# A nanobody against a bacterial SnoaL-like domain-containing protein

The starting design was a nanobody (VHH) that set its three CDR loops and part of its framework against a bacterial SnoaL-like domain-containing protein.

Target sequence: MKNNLLFMTFLLTSILSSCKQEPKPDPAIELGRTNAEMTSKVHDLFSKNQFDECTKYATPNVQIVAHSMGASFNGQEEFLNFMAGFKQAFPDMVITHNNILGIGEKVAVEFTAIGTHTGPLQTPNGAIPASGKKVELKVSEFWEWKDGKISKITNYQDAVSLLRQIGAM

Starting design: QVQLVESGGGLVQAGGSLRLSCAASGSTISNHSVGWYRQAPGKQRELVAAIAPIDVTLYADSVKGRFTISRDNAKNTVYLQMNSLKPGDTAVYYCNLKFLMFGGKDDYWGQGTQVTVSS

All structures and binding outcomes described here were computed, not measured. Residues are numbered sequentially along each chain, without an antibody scheme.

The binder's framework and CDR2 gathered around target E77, in a helical region, while CDR1 and CDR2 reached Q88 farther along it. CDR3 approached target E78 and extended past F73 and M69 to the loop carrying Q122, T123 and P124. Each step was made on, and compared with, the best design so far, called the baseline.

## Around the acidic helix

Introduced into the binder, L58R/K98N gave a far lower predicted affinity. Framework L58 had rested against target E77, and K98 in CDR3 had formed salt bridges with target E77 and E78. The variant could not be placed reliably on the target, and this step could not apportion the loss between the substitutions.

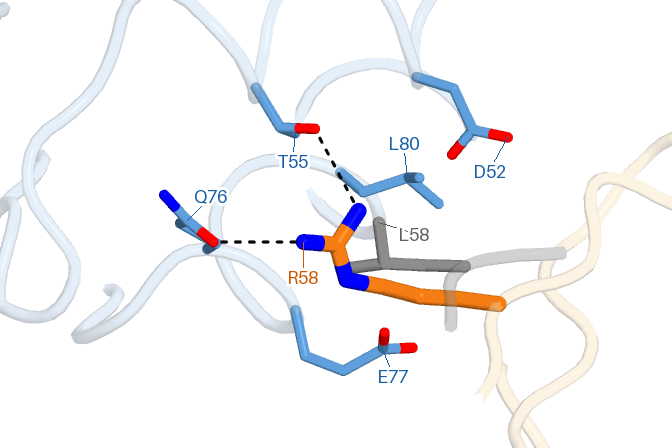
Binder substitution L58R near target Q76, E77 and L80, with the old side chain gray, the new one orange and target residues blue. Here and below, any dashes link polar atoms that lie close in one sampled model; only those that persist from model to model count as bonds in the text.

With V34L introduced, the modelled affinity held about steady. Neither side chain at this CDR1 position made a lasting contact with the target. Binder M101 gained a contact with target Q122, but the starting design remained the baseline.

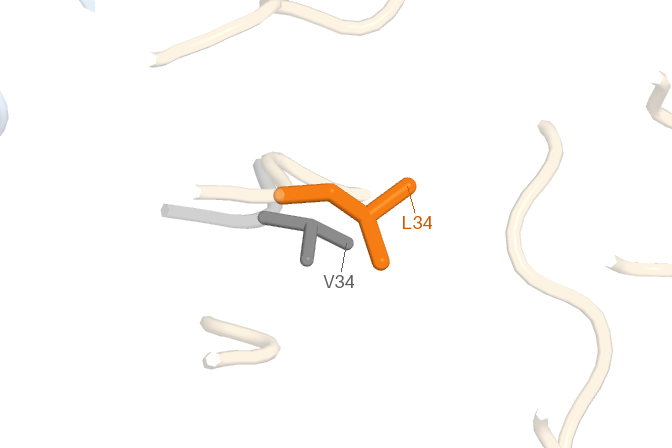
Binder substitution V34L, with no target residue near enough to be drawn.

S33D appeared to hurt predicted binding severely. The CDR1 serine had hydrogen-bonded to target N81, whereas the aspartate variant had no dependable binding geometry. A negative charge so near target E77 may have been repelled, and the serine stayed.

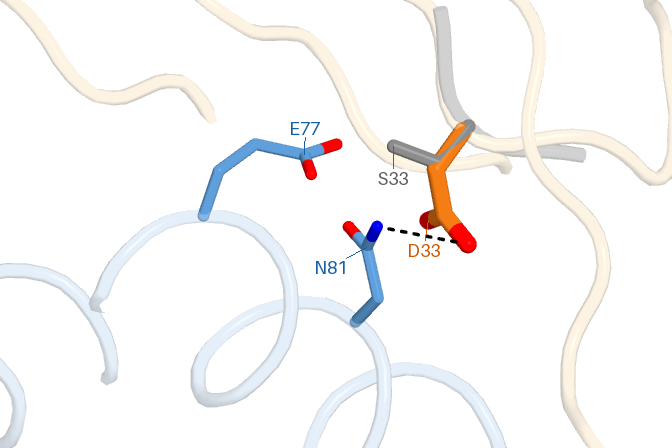
Binder substitution S33D beside target E77 and N81.

Introduced alone, K98N compromised the predicted affinity and was dropped. The arrangement of the complex became uncertain, plausibly because a neutral amide could not replace the lysine's salt bridges to target E77 and E78. The loss was smaller than with L58R/K98N, suggesting that the arginine had added harm of its own.

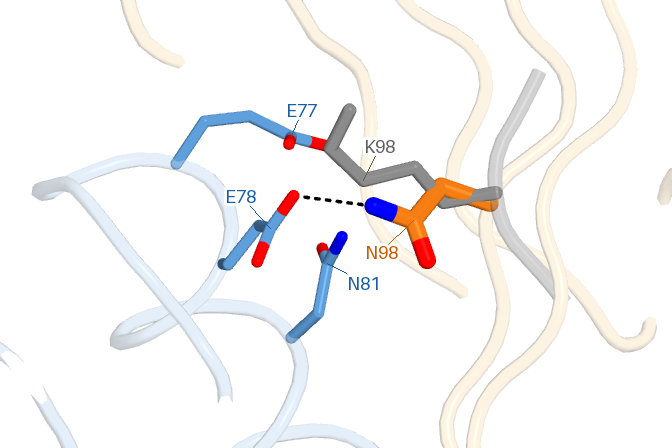
Binder substitution K98N beside target E77, E78 and N81.

With A52S in CDR2, the computed affinity was essentially unchanged, and the baseline stood. Alanine had grazed target L80, N81 and A84, and serine still brushed L80 and A84. Contacts shifted elsewhere, but either small side chain seemed to fit.

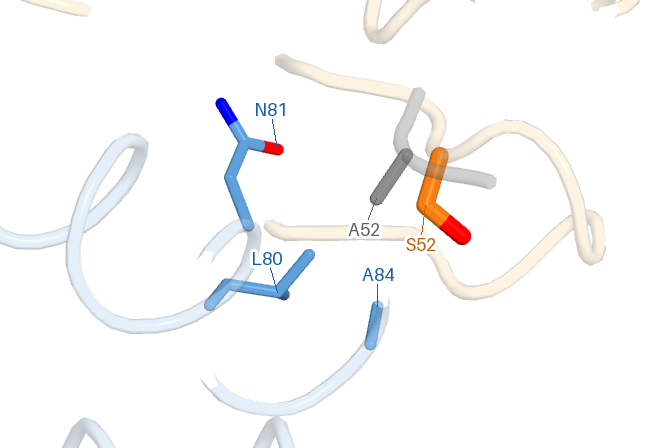
Binder substitution A52S facing target L80, N81 and A84.

L58G seemed to weaken predicted binding greatly and was discarded. It removed the side chain that lay against target E77, and no trustworthy model of the complex emerged. Leucine may have supplied a nonpolar surface for the glutamate's methylene groups, which glycine lacks and a flexible, charged arginine might reproduce poorly.

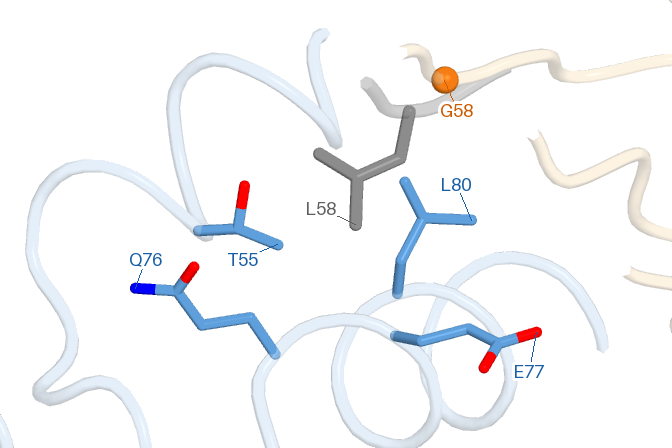
Binder substitution L58G near target T55, Q76, E77 and L80.

## CDR3 and the neighboring loops

Introduced together into CDR3, K98Y/G104L sharply reduced the predicted affinity, and neither was kept. Binder K98 had paired with the target's glutamates, and G104 had shared a backbone hydrogen bond with target M69. The variant's position was too uncertain to assign contacts, so lost charge, added bulk or both could have been responsible.

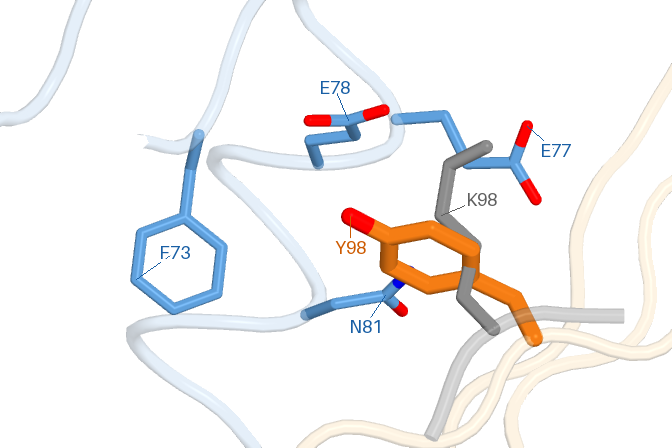
Binder substitution K98Y among target F73, E77, E78 and N81.

With L100I introduced, the predicted affinity rose, and the variant became the baseline. Leucine had touched target M69, F73 and G85, while isoleucine lay against F73 and N81. Binder I54 also gained a contact with target K87, as did binder M101 with target Q122. Since the side chains are isomers, the benefit probably came from shape, with branching nearer the backbone suiting this surface.

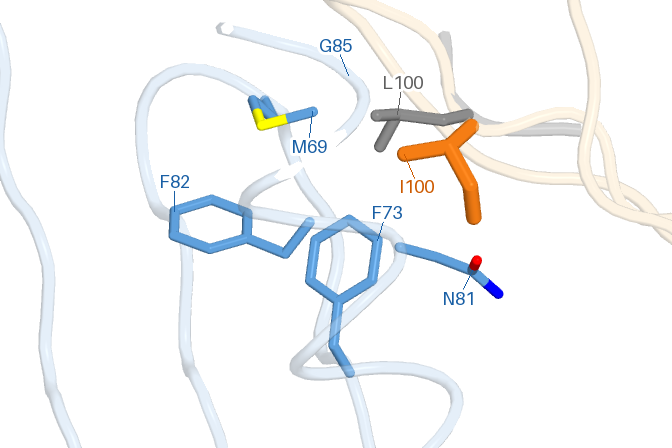
Binder substitution L100I among target M69, F73, N81, F82 and G85.

M101R seemed to matter little for computed binding and was not retained. Methionine had lain along target Q122, T123 and P124, and arginine kept Q122 and T123. Its long aliphatic stem may have stood in for methionine while its charge remained solvated.

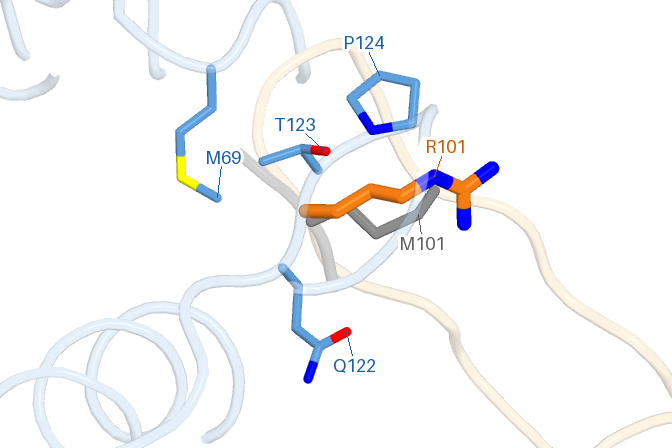
Binder substitution M101R beside target Q122, T123 and P124.

Introduced into the binder, S30A/F102L gave a much higher predicted affinity, and both were carried forward. In CDR1, S30 had only skimmed target Q88, and alanine made no persistent contact. In CDR3, F102 had touched target A159, L162 and L163; leucine kept only L163 among these but preserved the backbone hydrogen bond to target Q122.

Elsewhere, binder A52 and P53 gained contacts with target L80 and A84, respectively, while some contacts with target Q88 lapsed. A smaller residue at binder position 102 may have let the nanobody settle differently, but neither substitution was tested alone.

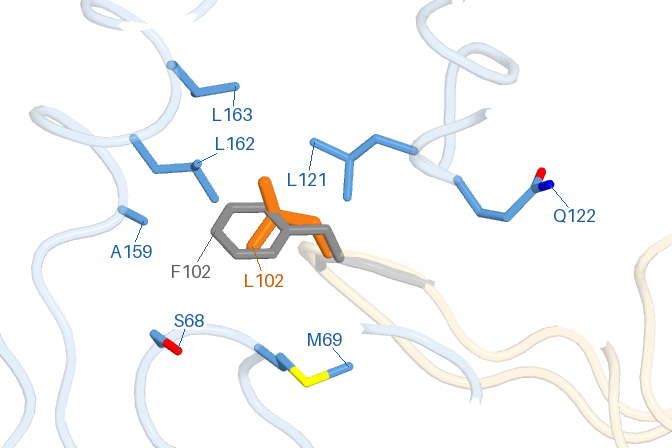
Binder substitution F102L near target M69, Q122, A159, L162 and L163.

## The CDR2 edge and the CDR3 turn

With D55G in CDR2, the modelled affinity fell, so the aspartate stayed. Neither residue engaged the target consistently, and the contacts did not explain the loss. Glycine may have loosened the loop.

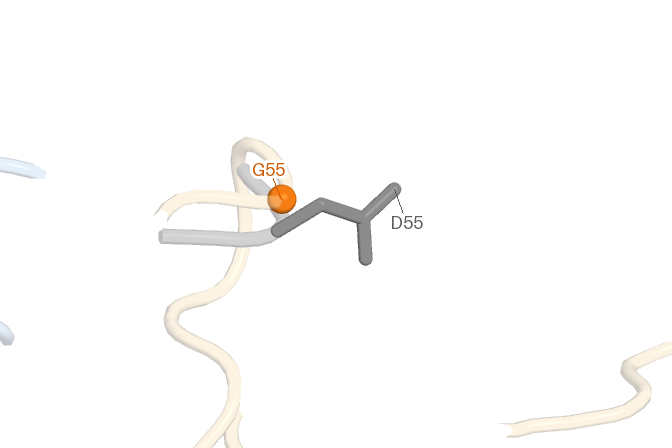
Binder substitution D55G, with no target residue within drawing distance.

G104V appeared to damage predicted binding badly and was set aside. Glycine's backbone hydrogen bond to target M69 disappeared, and valine found no stable contact in its place. Binder N31 also lost its backbone hydrogen bond to target Q88. The CDR3 turn probably needed a conformation open to glycine but difficult for valine, which could also have contributed to the K98Y/G104L result.

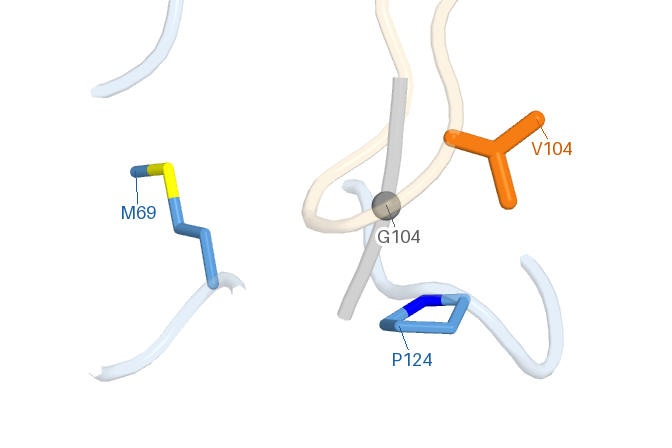
Binder substitution G104V near target M69 and P124.

Introduced into CDR2, I54M improved the predicted affinity and joined the baseline. Isoleucine had contacted target F51, A84, K87 and Q88; methionine gave up A84 and reached N49. Its longer, flexible chain may have followed this surface more comfortably. Binder N31, S33 and P53 also gained packing against target P120, N81 and G85, respectively, and binder D107 no longer sat near the like charge of target E78.

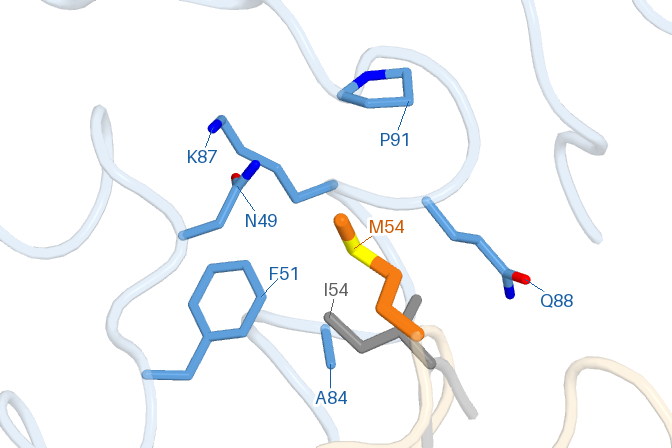
Binder substitution I54M among target N49, F51, A84, K87 and Q88.

With K105Y introduced, the computed affinity declined, and the lysine was kept. This CDR3 residue had lain against target A71 and F73, hydrogen-bonded to the S72 backbone and formed a salt bridge with E78. Tyrosine touched F73 and hydrogen-bonded to E78, but a neutral hydroxyl was apparently a poor replacement for the charge. The backbone bond between binder G104 and target M69 was lost as well.

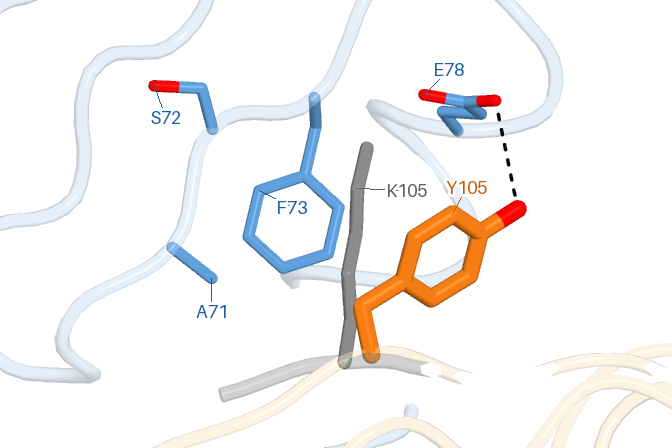
Binder substitution K105Y beside target A71, S72, F73 and E78.

## Around target N81

P53E/M101F seemed to make little difference to predicted binding and was not adopted. In CDR2, glutamate retained proline's contacts with target A84, G85 and Q88 and added a hydrogen bond to N81. In CDR3, phenylalanine covered target Q122, T123 and P124 as methionine had. Binder A50 and A52 lost their contacts with the helix, so gains and losses may have cancelled.

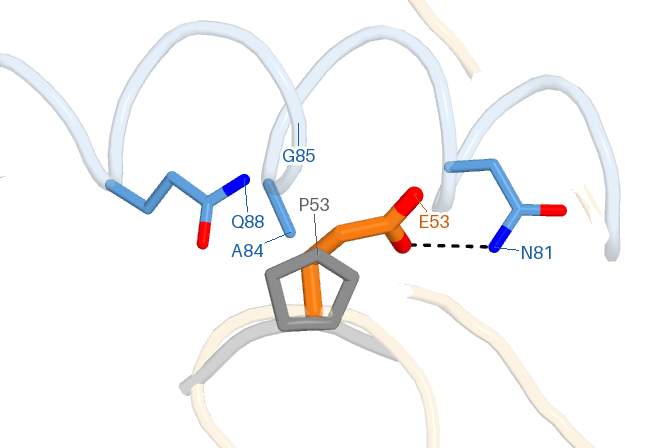
Binder substitution P53E facing target N81, A84, G85 and Q88.

Introduced into CDR1, S33W roughly conserved the predicted affinity, leaving the baseline unchanged. Serine's hydrogen bond to target N81 gave way to tryptophan resting against E77 and N81, while binder A50 and L58 lost contact with target E77. Tolerance of so large a ring suggested that the trouble with S33D had been charge rather than size.

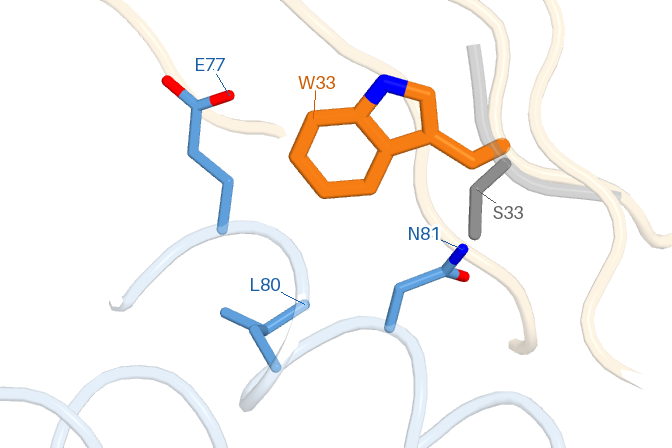
Binder substitution S33W beside target E77, L80 and N81.

## The interface as a whole

The best design carried S30A/I54M/L100I/F102L. It was predicted to bind far better than the starting design, with a confidently modelled interface.

Final design: QVQLVESGGGLVQAGGSLRLSCAASGSTIANHSVGWYRQAPGKQRELVAAIAPMDVTLYADSVKGRFTISRDNAKNTVYLQMNSLKPGDTAVYYCNLKFIMLGGKDDYWGQGTQVTVSS

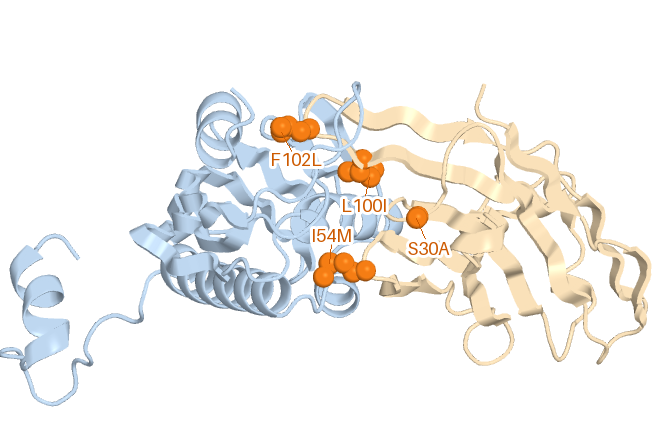
The whole final complex, with the target pale blue, the binder pale orange and side chains that differ from the start shown as orange spheres.

Around target E77 and E78, the predictions favored lysines at binder positions 98 and 105, supported by framework L58. Along the target's loops they favored backbone pairing, binder G104 with target M69 and binder position 102 with target Q122. The gains came with modest reshaping of hydrophobic side chains: isoleucine at 100 against target F73, methionine at 54 between target F51 and Q88, and leucine at 102 against target L163, tested only alongside alanine at 30.

Binder positions 34, 52, 53 and 101 tolerated the substitutions tried, and position 33 accepted a small or a large neutral residue. The predictions argued against an acidic residue at 33, removing either lysine's charge, glycine at 55 or 58, and a branched side chain in place of G104.